How does a binder grip a helical surface where aromatic rings lie among acidic and basic side chains? That is the problem posed by this site on Gp50: covering the rings can pay, but burying a charge without a partner has a cost. Our binder is a nanobody. The structures here are computed, so read every effect on binding as a prediction, not a measurement.

Target sequence: MNYQGNEKMRKDAADISNELYELWQKVKRFEREYSFNSKNLTDRLAGRLIGTMEPKLAELNKFMADVDYQFED

Starting nanobody: QVQLVESGGGLVQAEGSLRLSCLVSGDTIDNKRVGWYRQAPGKQREFVARIKKDGSINYADSVRGRFTISKDNSKKTLYLQMGSLQPEDTAVYYCRLLSDYAYWGQGTQVTVSS

Backbone model:
Amino acid sequence: MNYQGNEKMRKDAADISNELYELWQKVKRFEREYSFNSKNLTDRLAGRLIGTMEPKLAELNKFMADVDYQFED
Amino acid sequence: QVQLVESGGGLVQAEGSLRLSCLVSGDTIDNKRVGWYRQAPGKQREFVARIKKDGSINYADSVRGRFTISKDNSKKTLYLQMGSLQPEDTAVYYCRLLSDYAYWGQGTQVTVSS
């Protein structure tokens, strides 16, 4: 059992992980909906611009996976 | 695209049992950390159980002896057998996969009535 006496920290970390994951999914959905499925040029430009966040959020979610592996022991 | 979908939640009376499933599509669950978390109303998300990369298992103290985590690699499915359920086990249960990214499912509601 990792960090059996540190439940608050583990709960705080899970909250951060969930919020990052949800934001990452929101950005993916925004890009999918507007960059490729709209005939409106303004919508497509917004989709492309907000979509530039996707690789940055992916990096943060990869970091969270790496942090969790460090706690495996 | 990797997707985790939980199922098996529902309403059950105290001392009852439920079995949760998490189907993983777009990836494998072999040699990867997989697990369950839960979030009760008004509380933070908390660890429940995990299977580590080497196959060893951890449980939160609050569920040890009552819950059993398992998986079927060929079906890409993670399970949580929940027994001796109590009202304090009421929560949304989320599965998690650590692969190239940290993935979360959408959650399944478990409600335990007295």

Numbering is sequential along each chain and follows no antibody scheme. At the start, the binder's CDR3 loop reaches from target Tyr21 and Trp24 to Tyr69, CDR1 sits by target Glu72, and the framework meets the target helix around Asp15.

What happens if we edit CDR3 with Asp100 to Glu and Ala102 to Gly? Asp100 only grazes target Lys62, and Ala102 rests on target Ala65.

Result: The variant is superior by the score and becomes the current lead. Glu100 forms a salt bridge with target Lys62, while Gly102 makes only faint contact. Glutamate's extra reach plausibly helps, though the edits are not tested separately.

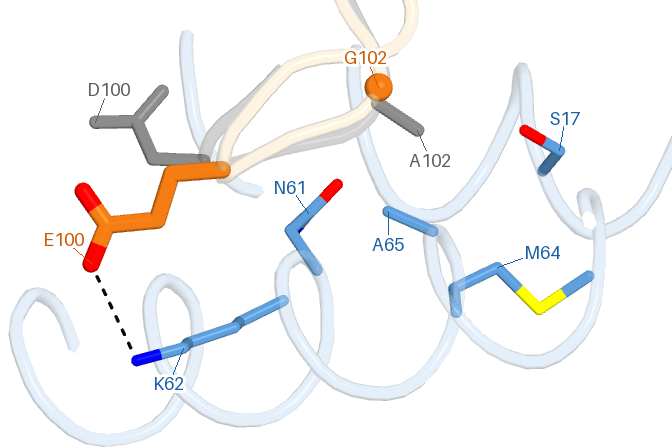
Asp100 to Glu and Ala102 to Gly near target Lys62 and Ala65, with old side chains gray, new ones orange and target residues blue. Dashes in these pictures mark polar contacts in a single prediction; the text counts only contacts that most of the models share.

How about Arg33 to Val in CDR1, with Tyr101 to Trp in CDR3? Arg33 touches target Tyr69 and forms salt bridges with Glu72 and Asp73. Tyr101 nestles against target Trp24, Ala58, Asn61 and Lys62.

Result: By the score, this is far inferior, and no reliable binding arrangement emerges. Tryptophan may be too bulky, or valine too short.

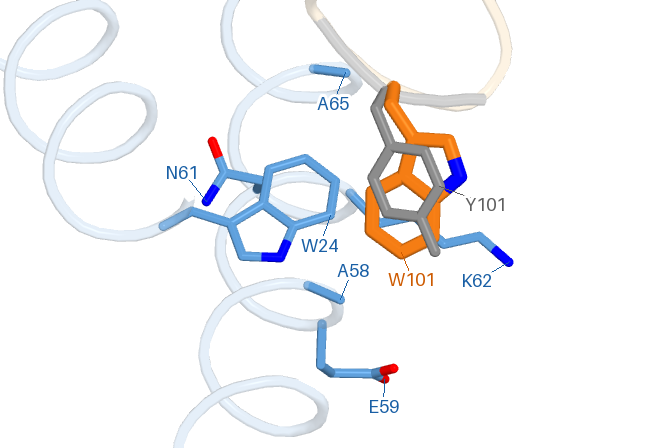
Tyr101 to Trp, overlaid on the earlier pose beside target Trp24, Ala58 and Lys62.

What follows from Leu98 to Glu and Tyr103 to Trp, both in CDR3? Leu98 lies against target Ala65, Asp68 and Tyr69, and Tyr103 against target Tyr21.

Result: The variant is far inferior by the score, and its placement is uncertain. One suspect is the new negative charge beside target Asp68.

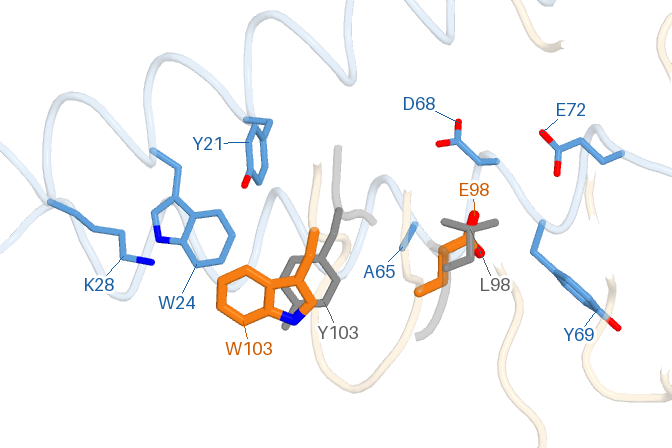
Leu98 to Glu and Tyr103 to Trp, with target Tyr21, Asp68 and Tyr69.

What if we combine Arg33 to Thr, Leu98 to Lys and Tyr103 to Leu? The first two old residues share target Tyr69, and the third touches target Tyr21.

Result: Far inferior by the score, it has no dependable pose. Lysine may be costly to bury, and leucine gives up ring contact at 103.

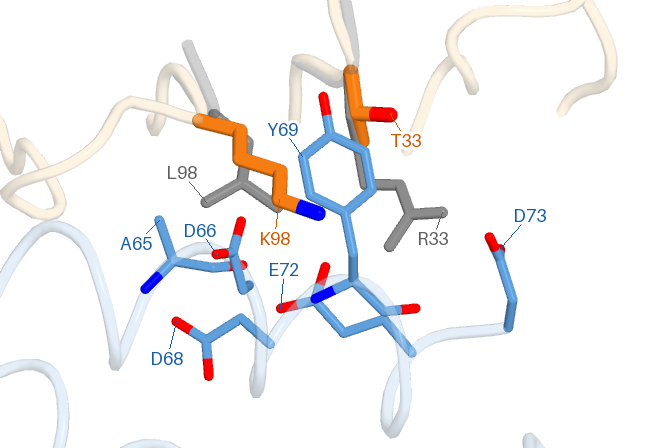
Arg33 to Thr and Leu98 to Lys, overlaid on the earlier pose near target Asp68, Tyr69 and Glu72.

Arg96 in CDR3 hydrogen-bonds to target Ser17 and pairs with Asp68 and Glu72, sharing that last acid with binder Arg33. What do Arg33 to Asn and Arg96 to Val do?

Result: They leave the design far inferior by the score and its contacts unresolved. Removing both positive charges may strand the target's acids.

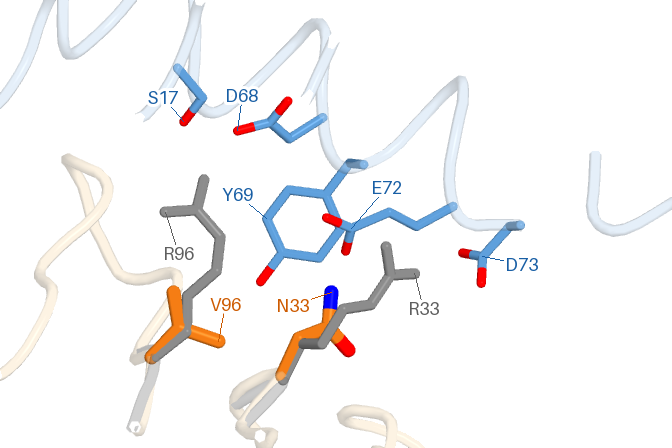
Arg33 to Asn and Arg96 to Val, overlaid on the earlier pose by target Ser17, Asp68 and Glu72.

Where do Asp30 to Glu, Arg33 to Tyr and Leu98 to Val take us? Asp30 in CDR1 has no lasting target contact, Arg33 pairs with target Glu72 and Asp73, and Leu98 touches target Ala65, Asp68 and Tyr69.

Result: This variant is inferior by the score. Its pose is too uncertain for contacts to explain why.

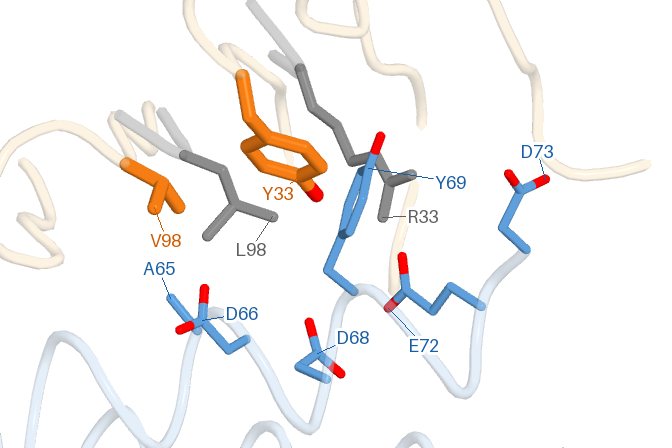
Arg33 to Tyr and Leu98 to Val, with target Ala65, Tyr69 and Glu72.

What would you expect from Arg96 to Tyr and Glu100 to Ser? Arg96 forms salt bridges with target Asp68 and Glu72, as Glu100 does with target Lys62.

Result: The pair proves far inferior by the score, with no clear placement. Neutral hydroxyl groups probably cannot replace those charge pairs.

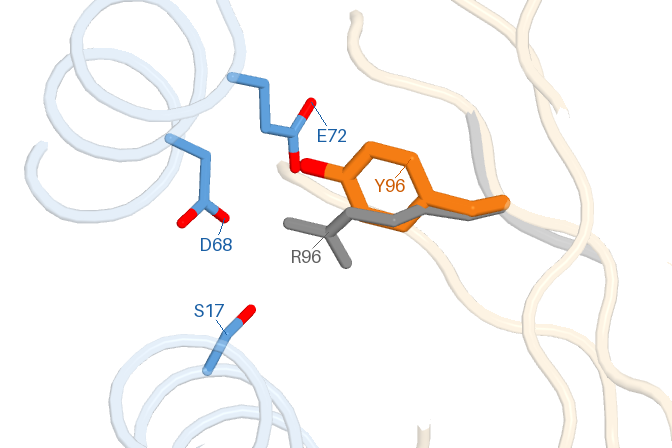
Arg96 to Tyr, overlaid on the earlier pose near target Ser17, Asp68 and Glu72.

And Arg33 to Lys, Arg96 to Leu and Tyr101 to Thr? Both arginines meet the target's acids around Glu72, while Tyr101 lies against target Trp24 and its neighbors.

Result: By the score the variant is far inferior, and it cannot be placed reliably. Charge survives at 33, so the lost charge at 96 or ring at 101 may matter more.

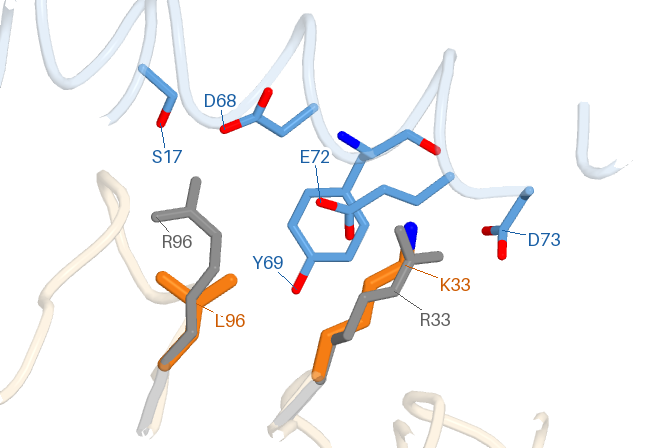
Arg33 to Lys and Arg96 to Leu, overlaid on the earlier pose by target Asp68, Glu72 and Asp73.

Arg50 in CDR2 engages both the backbone and the charge of target Glu72, and Leu98 covers target Ala65, Asp68 and Tyr69. How do Arg50 to Gln and Leu98 to Asn fare?

Result: They are inferior by the score, with the pose in doubt. Either the lost salt bridge or a polar amide at 98 could be responsible.

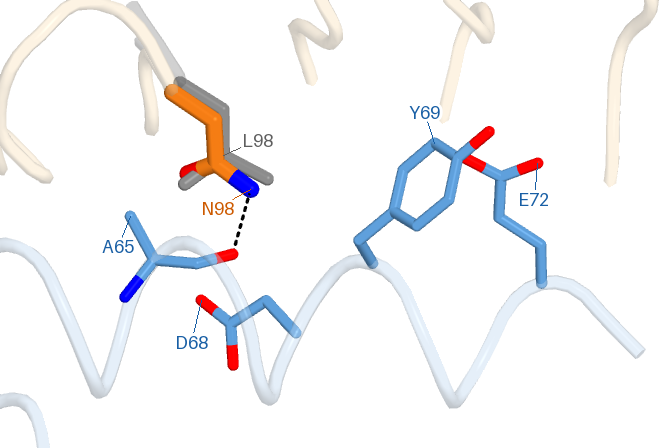
Leu98 to Asn, with target Ala65, Asp68 and Tyr69.

What about Arg33 to Leu with Leu98 to Val? Both old residues touch target Tyr69, and Arg33 also pairs with target Glu72 and Asp73.

Result: Superior by the score, this becomes the current lead. Leu33 rests on target Asp68 and Tyr69, Val98 keeps the old leucine's partners, and framework Phe47 gains contact with target Arg10. Arginine at 33 is therefore dispensable here. Val98 also appears in the inferior variant with Glu30 and Tyr33, which suggests that leucine fits position 33 better than tyrosine.

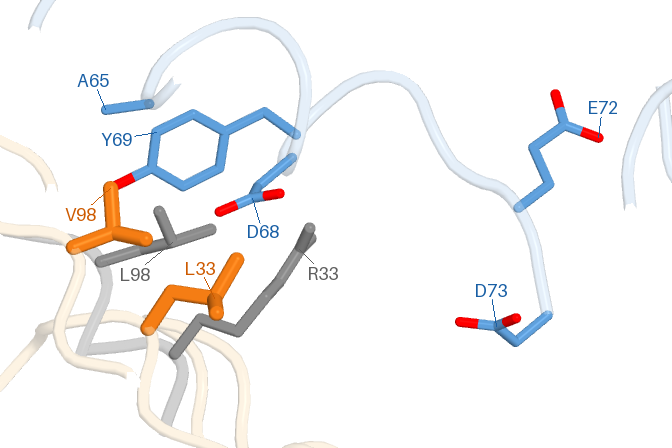
Arg33 to Leu and Leu98 to Val, with target Ala65, Asp68 and Tyr69.

What now comes of Arg50 to Ile and Arg96 to Val? Arg50 sits near target Arg10, bonds to the target backbone and pairs with its Asp73. Arg96 holds target Ser17 and Asp68.

Result: The variant is far inferior by the score and lacks a trustworthy pose. Lost polar bonds probably outweigh any relief from repulsion by target Arg10.

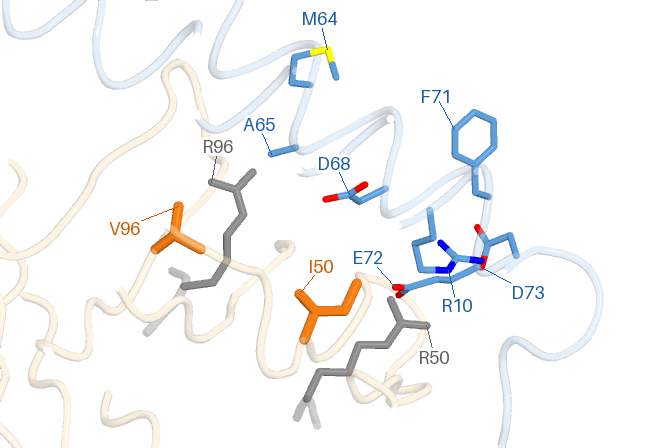
Arg50 to Ile and Arg96 to Val, with target Arg10, Asp68 and Asp73.

Leu33 touches target Asp68 and Tyr69, and Tyr101 touches target Trp24 and Ala58. What is the effect of Leu33 to Ala and Tyr101 to Gly?

Result: It is a far inferior design by the score, with no settled arrangement. Both edits may leave gaps, and glycine may loosen CDR3.

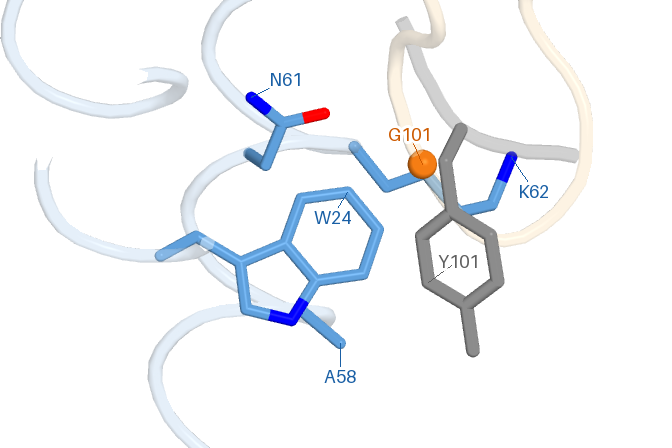
Tyr101 to Gly, with target Trp24 and Ala58.

How do Val98 to Ile and Tyr103 to Trp compare? Val98 meets target Ala65, Asp68 and Tyr69, and Tyr103 meets target Tyr21 and Trp24.

Result: By the score, they are inferior. Trp103 keeps both aromatic partners, but Ile98 loses target Tyr69, and binder Leu33 loses target Asp68. Added bulk at either position may nudge the interface out of register.

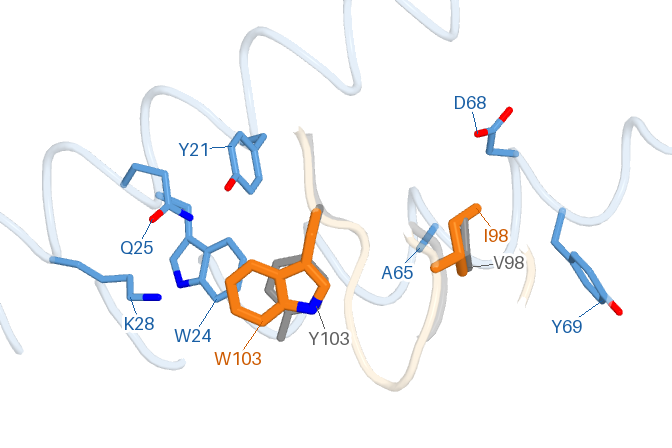
Val98 to Ile and Tyr103 to Trp, with target Tyr21, Trp24 and Tyr69.

What if CDR2 receives Lys53 to Arg, Ser56 to Gly and Asn58 to Glu? Lys53 touches target Tyr69, Ser56 has no regular partner, and Asn58 touches target Asp73.

Result: The variant is far superior by the score and becomes the current lead. Arg53 keeps target Tyr69 and adds a salt bridge and backbone hydrogen bond with Glu72. Glu58 pairs with target Arg10, while Gly56 stays without a steady contact. Better charge matching is the likely reason, though no single edit can take the credit.

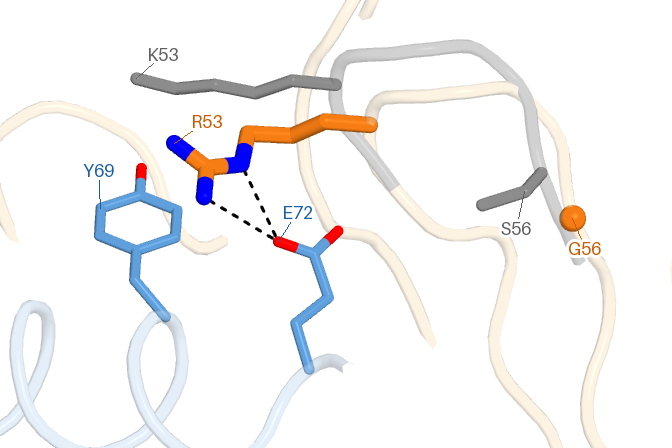
Lys53 to Arg and Ser56 to Gly, with target Tyr69 and Glu72.

Arg96 still holds target Ser17 and Asp68, and Tyr103 lies on target Tyr21 and Trp24. What do Arg96 to Ile and Tyr103 to Ser bring?

Result: They are far inferior by the score, and the pose is unresolved. Losing a salt bridge and aromatic packing together probably costs too much.

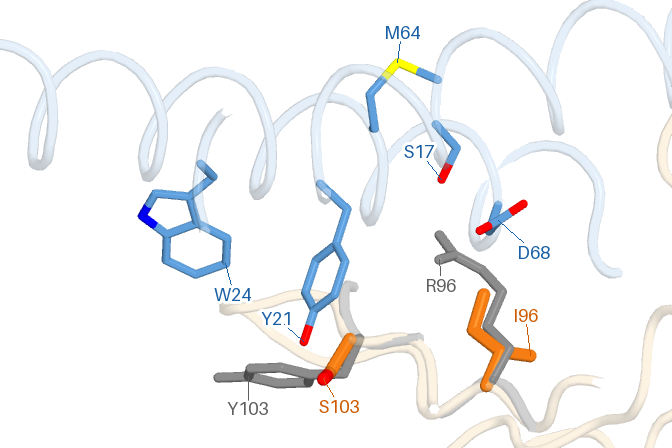
Arg96 to Ile and Tyr103 to Ser, overlaid on the earlier pose by target Tyr21, Trp24 and Asp68.

What of Val98 to Ala and Tyr103 to Val? Val98 sits against target Ala65, Asp68 and Tyr69, and Tyr103 against target Tyr21 and Trp24.

Result: Far inferior by the score, this variant has no convincing placement. The smaller side chains may fall short of the target helices.

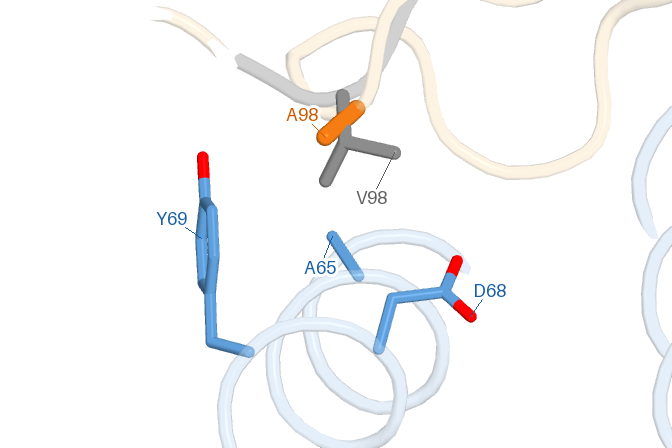
Val98 to Ala, overlaid on the earlier pose near target Ala65, Asp68 and Tyr69.

How does the design respond to Arg50 to Ser, Arg53 to Asn and Tyr101 to Asn? Both arginines engage target Glu72, and Tyr101 touches target Trp24, Ala58 and Lys62.

Result: It comes out far inferior by the score, its contacts uncertain. Short polar residues probably supply neither the arginines' reach and charge nor the ring's surface.

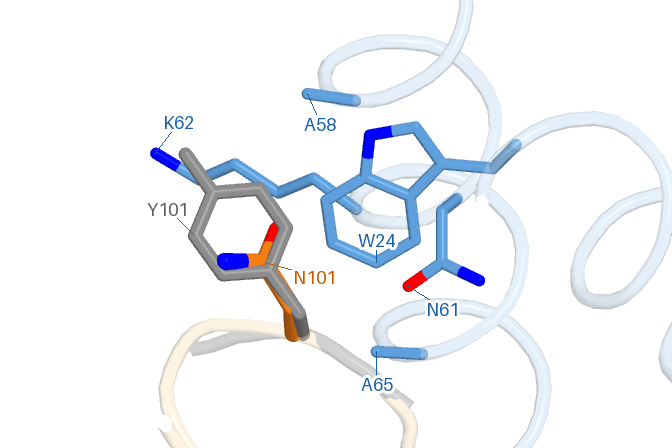
Tyr101 to Asn, overlaid on the earlier pose beside target Trp24, Ala58 and Lys62.

Binder Leu33 and Arg53 both lie against target Tyr69 and Glu72. What happens with Leu33 to Ala and Arg53 to Leu?

Result: The variant is far inferior by the score, with no reliable pose. Reduced packing and the lost salt bridge to target Glu72 are plausible causes.

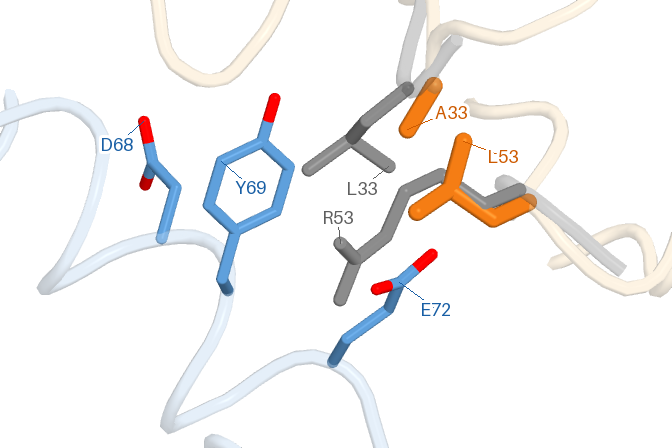
Leu33 to Ala and Arg53 to Leu, overlaid on the earlier pose by target Asp68, Tyr69 and Glu72.

The best design overall thus carries Leu33, Arg53, Gly56, Glu58, Val98, Glu100 and Gly102. It is far superior to the start by the score, and its interface is predicted with confidence.

Final sequence: QVQLVESGGGLVQAEGSLRLSCLVSGDTIDNKLVGWYRQAPGKQREFVARIKRDGGIEYADSVRGRFTISKDNSKKTLYLQMGSLQPEDTAVYYCRLVSEYGYWGQGTQVTVSS

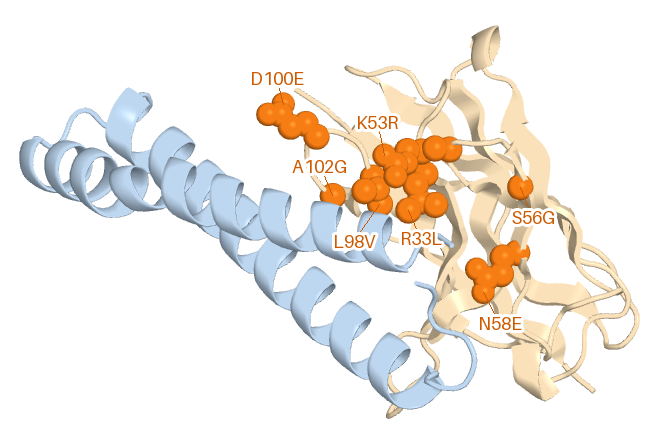
The final complex, with the target pale blue, the binder pale orange and side chains that differ from the start as orange spheres.

So what does this target want? The predictions favor close packing bordered by matched charges. For packing, that means binder tyrosines at 101 and 103 against target Trp24, with Tyr103 also on target Tyr21, and medium-sized aliphatic residues, Leu33 and Val98, against target Asp68 and Tyr69. For charge, it means Arg96 toward target Ser17 and Asp68, Arg50 and Arg53 around target Glu72, Glu58 opposite target Arg10, and Glu100 opposite target Lys62. Framework Gln44, Arg45 and Trp104, never edited, supply modeled hydrogen bonds along the target helix from Asp12 to Tyr21.

The predictions disfavor variants that remove the arginine at 50, 53 or 96, put a polar or charged residue at 98, trim 33 or 98 to alanine, or shrink or enlarge the rings at 101 and 103. Because the edits always come in groups, each of these preferences remains an inference.